# Mutating a minibinder against a bacterial monooxygenase

The target is a bacterial monooxygenase protein. Its site combines an exposed strand, a neighboring helix and nearby loops.

Target sequence: MTAGPSSFDAVGPVLETGEVGRAIAEAIQKRHAGAQVLDRGAYLRVFVPGRCVVRTADVEELLGRPLDLPGDLERVMPSFKGTLTIDPRGDEIVWAFRERR

Starting binder, 91 residues: QEVIFNEALFPPDADDEDFYIPFRLKKDGTITARSPKGKKYELAKGSSKNKRIVKRLAKKYPDVQFEAGKNYVYVAMPRKVFLELIKLLKQ

Modelled complex:
Amino acid sequence: MTAGPSSFDAVGPVLETGEVGRAIAEAIQKRHAGAQVLDRGAYLRVFVPGRCVVRTADVEELLGRPLDLPGDLERVMPSFKGTLTIDPRGDEIVWAFRERR
Amino acid sequence: QEVIFNEALFPPDADDEDFYIPFRLKKDGTITARSPKGKKYELAKGSSKNKRIVKRLAKKYPDVQFEAGKNYVYVAMPRKVFLELIKLLKQ
């Protein structure tokens, strides 16, 4: 199922299927028009071209409870593509390509 | 030392070098990781040697990533570097 070759040049998390993983995927989809989510049963594969940004507050709104970083993300993210950055205040999570840097 | 490694720790879609495998490195040197099917694995029992190995790899490979947790460091390594970690832990 690599039927989207342009999506493989994208970044984003692999998320365990469940309440938190689904909320993160939904928050990504609402923010990024180019986002794609592939449901693999046990996990979701999320693709965003170039740069994937998630605001912690958007995920918390969907969950109805606080998100504790990095722990809650680590618990549901077995892998990811790109460079992961969590800003010092924990307000944003970013996956981006490492520049050629 | 005994290392529990299973290739099921890798997502099937994560063959390319841009994928990262994250793990926890605890203060006692214990290393744990999570499979894409949600299973948590203790890859290596705690030892100060484990911390030295992770630090050595991070120095050798500048794209190794770190985030601080409460009682652990969250570390992410590209697939190739993670496999090198496993080999070094087994020595």
């Amino acid at each position: 199922m690599t039927a989207g070759p342009s999506s493989f040049d994208a970044v984003g998390p692999v998320l365990e299927t469940g309440e938190v993983g689904r909320a993160i995927a939904e928050a990504i989809q609402k923010r990024h028009a180019g986002a794609q989510v592939l449901d693999r049963g046990a996990y979701l594969r999320v693709f965003v071209p170039g740069r994937c940004v998630v605001r912690t507050a958007d995920v918390e709104e969907l969950l109805g409870r606080p998100l504790d970083l990095p722990g809650d993300l680590e618990r549901v993210m077995p892998s990811f593509k790109g460079t992961l950055t969590i800003d010092p205040r924990g307000d944003e999570i970013v996956w981006a390509f490492r520049e050629r840097r | 030392q005994e290392v529990i490694f299973n290739e099921a720790l890798f997502p099937p879609d994560a063959d390319d070098e841009d994928f990262y495998i994250p793990f926890r490195l605890k203060k006692d040197g214990t290393i744990t990781a999570r499979s894409p099917k949600g299973k948590k694995y203790e890859l290596a029992k705690g030892s100060s040697k484990n911390k030295r190995i992770v630090k050595r790899l991070a120095k050798k490979y500048p794209d190794v990533q770190f985030e601080a947790g409460k009682n652990y460091v969250y570390v992410a390594m590209p697939r190739k570097v993670f496999l090198e970690l496993i080999k070094l832990l087994k020595q």

All structures and binding outcomes here are computed predictions, not measurements. Each mutant is compared with the reference, the best design so far. Mutated residues always belong to the binder, and the partners they contact belong to the target.

1. Asp13 to Glu changes a loop residue paired with Arg40 and Arg45; Pro22 to Phe changes a strand residue resting on Pro78 and Phe80. When both are introduced, the predicted complex is far tighter, and this mutant becomes the reference. Glu13 keeps the salt bridges and hydrogen-bonds to Tyr43. Phe22 nestles among Leu73, Glu74, Met77, Phe80 and Leu84, and its backbone bonds to Pro78. Either longer reach or hydrophobic burial could contribute.

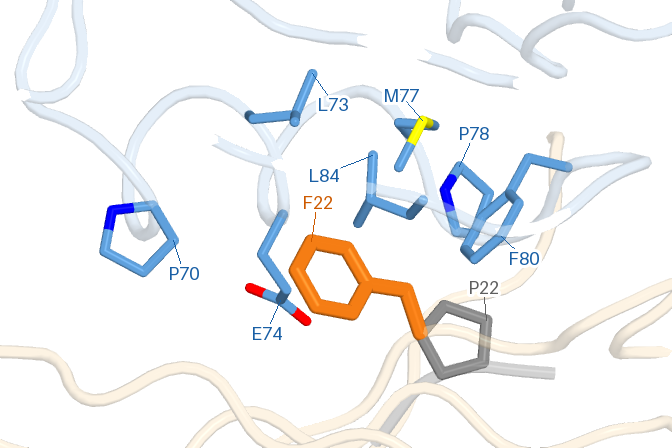
Pro22 to Phe, with the old side chain gray, the new one orange, and target residues including Leu73, Met77 and Phe80 blue. Dashes in these pictures mark polar contacts in a single prediction; the description keeps to bonds found in a majority of the models.

2. Phe19 to Tyr alters contacts with Val14, Arg45 and Ser79 through Lys81; Tyr20 to Gln alters those with Phe80, Gly82 and Thr83. In the prediction, this mutant performs about on par with the reference, which stays. Tyr19 hydrogen-bonds to Arg45 and Gln20 to the Gly82 backbone, perhaps offsetting lost packing.

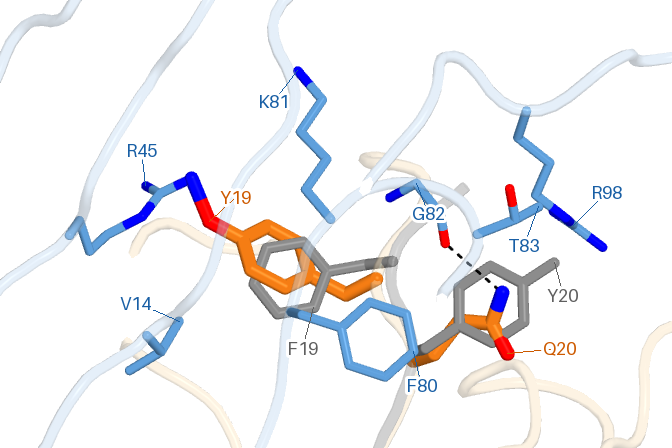
Phe19 to Tyr and Tyr20 to Gln near target Arg45, Phe80 and Gly82.

3. Pro12 to Glu and Glu17 to Asp replace residues grazing Tyr43 and Lys81, respectively; Glu67 to Asp shortens one against Pro70. After these mutations, predicted affinity is far lower. Glu12 pairs with Arg40, Asp17 has no lasting partner, and Asp67 still meets Pro70. These contacts do not explain the loss.

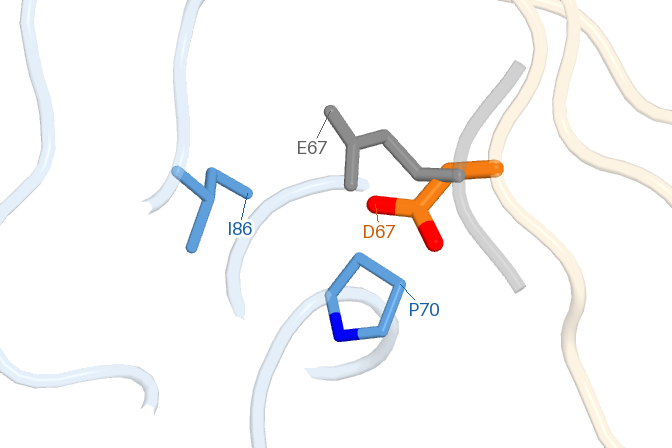
Glu67 to Asp beside target Pro70 and Ile86.

4. Arg24 to Leu replaces a salt-bridge partner of Glu74, and Ala76 to Gly a methyl group against Phe80. Compared with the reference, the pair is predicted to reduce affinity. Leu24 touches Glu74 without pairing charges, and Gly76 scarcely reaches Phe80. Either loss may matter.

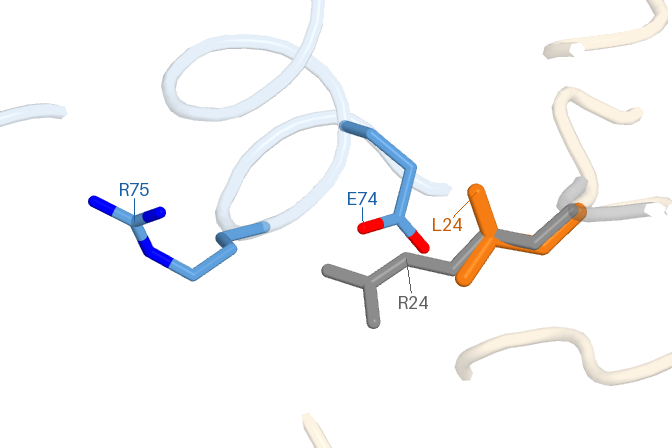
Arg24 to Leu beside target Glu74 and Arg75.

5. Asp15 to Glu lengthens a partner of Lys81, while Phe22 to Glu replaces the ring among Leu73, Met77 and Phe80. Together they greatly weaken modelled binding, and no reliable arrangement of the complex emerges. Burying a carboxylate in that hydrophobic pocket, beside target Glu74, is probably costly.

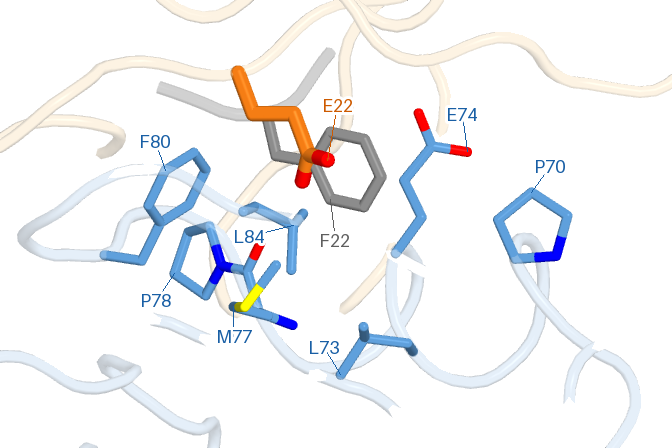
Phe22 to Glu among target Leu73, Glu74, Met77 and Phe80.

6. Phe19 to Val and Tyr20 to Gln replace the rings lying along target Ser79 through Thr83. With both introduced, the computed complex is tighter, making this the reference. Val19 only brushes the target, Gln20 keeps the backbone bond to Phe80, and binder Glu17 gains a salt bridge to Arg45. Mutant 2 differs only at position 19, so valine outperforms tyrosine here, possibly by letting the loop settle differently.

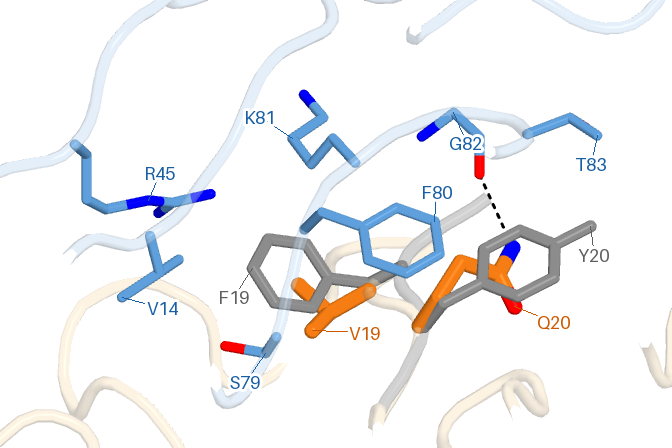
Phe19 to Val and Tyr20 to Gln near target Arg45, Phe80 and Lys81.

7. Glu13 to Lys reverses the charge facing Arg40 and Arg45, Val19 to Pro alters a glancing contact, and Tyr74 to Leu replaces a ring on Pro70, Gly71 and Glu74. This mutant is predicted to perform far worse than the reference. Its placement is uncertain, but repulsion between Lys13 and the target arginines is a plausible contributor.

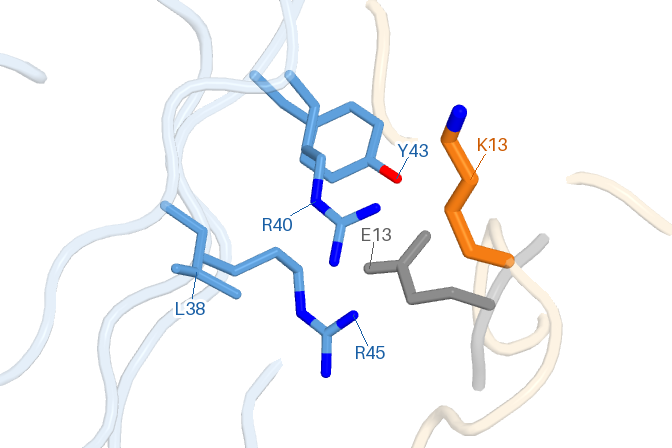
Glu13 to Lys near target Arg40, Tyr43 and Arg45.

8. Gln20 to Tyr, Pro36 to Asp and Gly38 to Glu change residues touching Phe80, Tyr43 and, faintly, Glu16. Afterward, expected affinity is far lower, with no dependable binding geometry. Earlier references accommodate Tyr20, so suspicion falls on the new acids, which may lose packing and repel target Glu16.

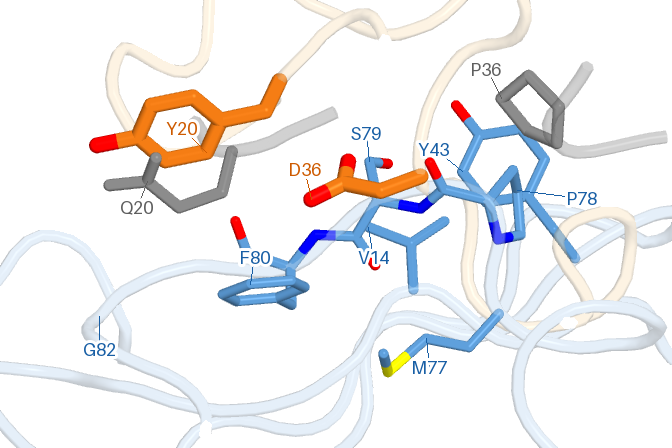
Gln20 to Tyr and Pro36 to Asp, overlaid on the reference pose, near target Tyr43 and Phe80.

9. Glu17 to Pro replaces a partner of Arg45; Val19 to Leu and Gln20 to Tyr enlarge residues beside Phe80. The combination is predicted to reduce affinity sharply. Leu19 and Tyr20 both lie against Phe80, but Pro17 makes no lasting contact. The lost salt bridge or a constrained loop may be responsible.

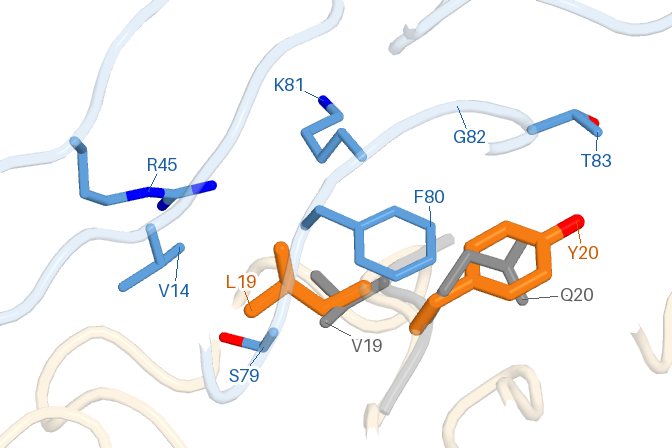
Val19 to Leu and Gln20 to Tyr near target Phe80 and Gly82.

10. Glu13 to Asp and Phe22 to Pro restore the starting residues at the target's arginine pair and hydrophobic pocket. This greatly weakens predicted binding and leaves the binder without a well-defined position. Proline lacks both the large ring and a backbone hydrogen-bond donor, a likely cost, although the two mutations remain unseparated.

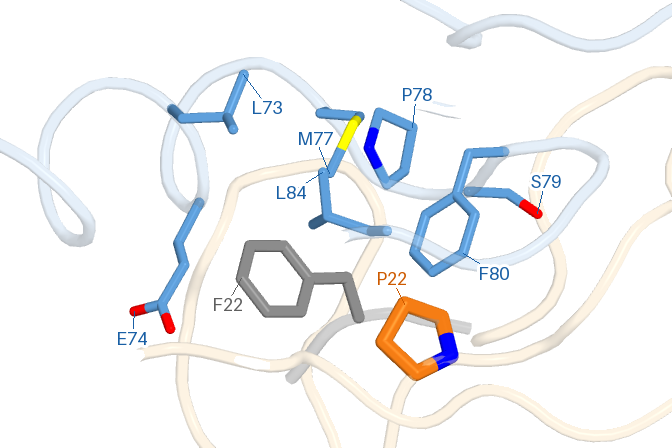
Phe22 to Pro beside target Met77, Pro78 and Phe80.

11. Pro11 to Asp changes a residue on Val14 and Tyr43, and Gln20 to Leu one on Phe80. When they are introduced, the modelled complex is weaker. Leu20 preserves the Phe80 contacts, whereas Asp11 disengages, suggesting that the proline's nonpolar packing is useful.

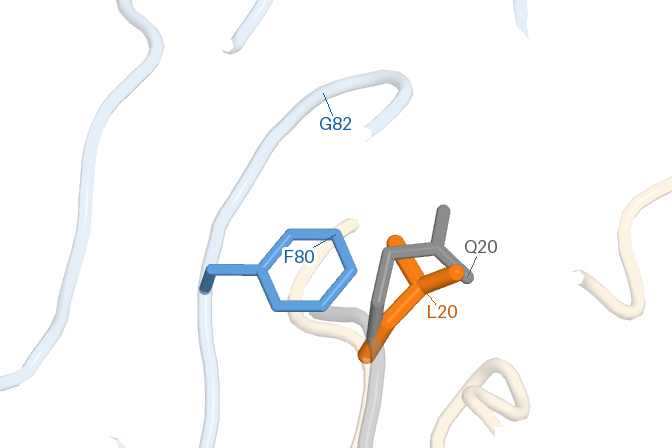
Gln20 to Leu beside target Phe80 and Gly82.

12. Glu67 to Leu alters a neighbor of Pro70 and Ile86; Tyr74 to Phe removes the hydroxyl from the ring on Pro70, Gly71 and Glu74. In the prediction, the mutant performs far worse than the reference. Both positions keep their partners, offering no direct explanation, though elsewhere binder Phe22 loses Leu73 and binder Glu17 loses Arg45.

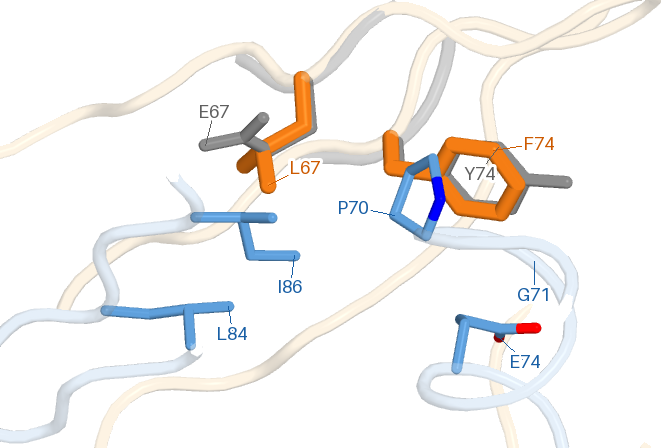
Glu67 to Leu and Tyr74 to Phe near target Pro70, Glu74 and Ile86.

13. Phe23 to Leu, Pro36 to Phe and Asp63 to Val change residues that respectively graze Glu74, rest on Tyr43 and pair with Arg98. After these mutations, computed affinity is far lower. Leu23 has no stable contact, Phe36 adds Pro78, and Val63 touches Arg98 without a salt bridge. Lost charge pairing or a disturbed binder fold could contribute.

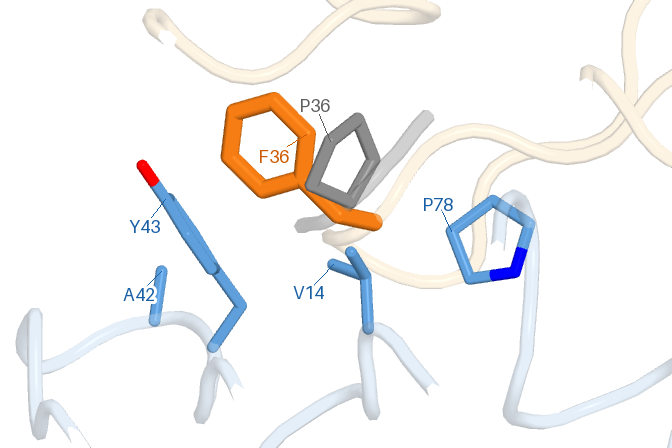
Pro36 to Phe near target Tyr43 and Pro78.

14. Ala8 to Ser changes a residue without a regular partner, Gln65 to Ile one hydrogen-bonded to the Leu84 backbone, and Ala68 to Glu one skimming Pro70. The set is predicted to reduce affinity greatly. Ser8 and Glu68 hold no contacts. Ile65 touches Leu84, but its side chain cannot hydrogen-bond, which may be part of the cost.

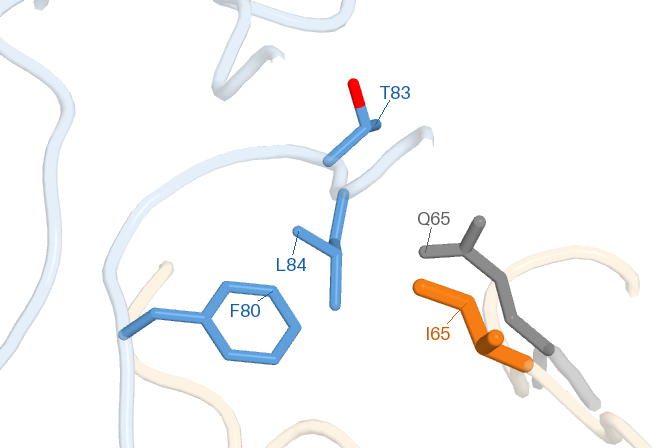
Gln65 to Ile beside target Phe80, Thr83 and Leu84.

15. Asp18 to Met alters a light contact with Phe80 and Lys81, Phe22 to Met replaces the pocket ring, and Arg34 to Asn replaces a charged partner of Glu74. Together they greatly weaken expected binding, and no trustworthy docking emerges. Poorer pocket filling and a missing salt bridge are plausible causes.

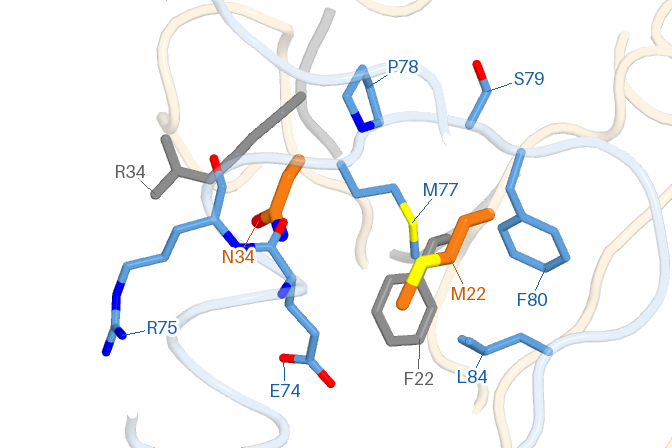
Phe22 to Met and Arg34 to Asn near target Glu74, Met77 and Phe80.

16. Val19 to Leu enlarges a residue brushing Arg45 and Ser79 through Lys81, Lys37 to Ala trims one on Ala42, and Glu67 to Phe replaces one on Pro70 and Ile86. With these introduced, the predicted complex is tighter, and the mutant becomes the reference. Leu19 meets Ser79, Ala37 makes little contact, and Phe67 adds Leu84. The ring plausibly suits this nonpolar patch, but its effect is not isolated, and mutant 12 cautions that hydrophobicity here is no guarantee.

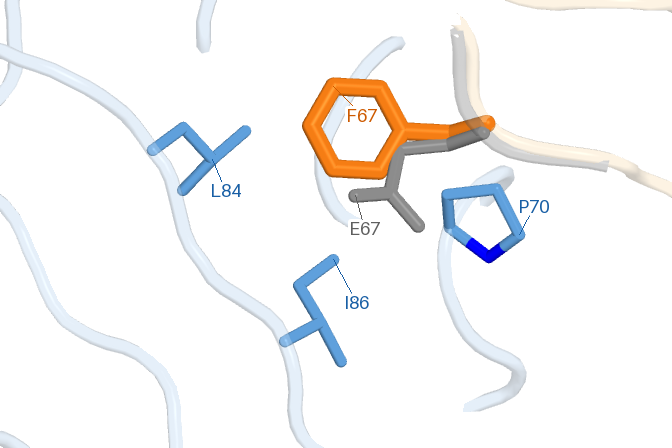
Glu67 to Phe beside target Pro70, Leu84 and Ile86.

17. Pro12 to Phe, Phe22 to Met and Arg34 to Asp change residues engaging Tyr43, the pocket and Glu74, respectively. This mutant is predicted to perform far worse than the reference. Phe12 hardly reaches Tyr43, Met22 loses Leu73, Met77 and Leu84, and Asp34 sits near target Glu16 and Glu74. Reduced burial and charge repulsion probably combine.

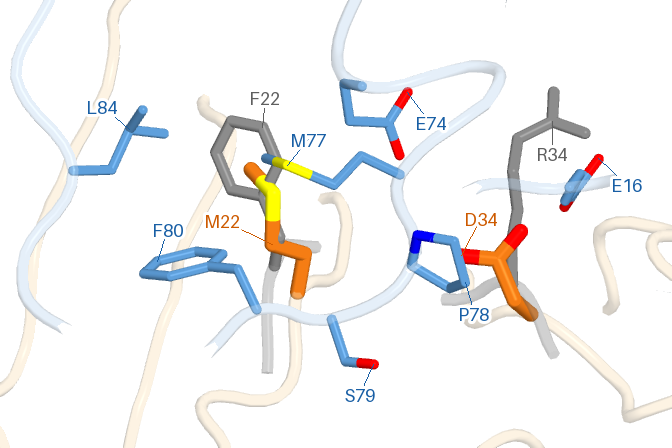
Phe22 to Met and Arg34 to Asp near target Glu16, Glu74 and Phe80.

The best design is mutant 16, predicted to bind far better than the start. It carries Asp13 to Glu, Phe19 to Leu, Tyr20 to Gln, Pro22 to Phe, Lys37 to Ala and Glu67 to Phe.

Final sequence: QEVIFNEALFPPEADDEDLQIFFRLKKDGTITARSPAGKKYELAKGSSKNKRIVKRLAKKYPDVQFFAGKNYVYVAMPRKVFLELIKLLKQ

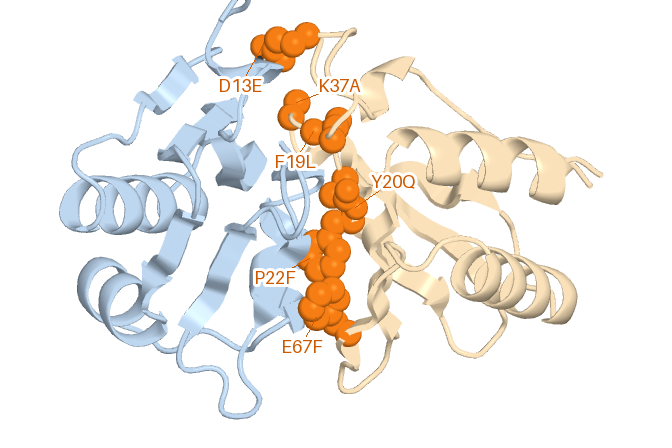
The final complex, with the target pale blue, the binder pale orange, and side chains that differ from the start as orange spheres.

The predictions favor a binder with Phe22 in the pocket lined by target Leu73, Met77, Phe80 and Leu84, and backbone hydrogen bonds from positions 20 and 22 to target Phe80 and Pro78. Around this center they favor complementary charges: binder Glu13 facing target Arg40 and Arg45, and binder Arg24 and Arg34 facing target Glu74. Further support appears to come from binder rings at 67 and 74 over target Pro70, Gln65 bonding to the target's Leu84 backbone, an aliphatic residue at 19, and prolines at 11, 12 and 36 against target Tyr43.

Because the mutations come in groups, these preferences are mostly inferences. The predictions argue against proline, methionine or glutamate at binder position 22, against charges that match their target neighbors, and against trading the salt bridge at 24 or the hydrogen bond at 65 for nonpolar contact alone.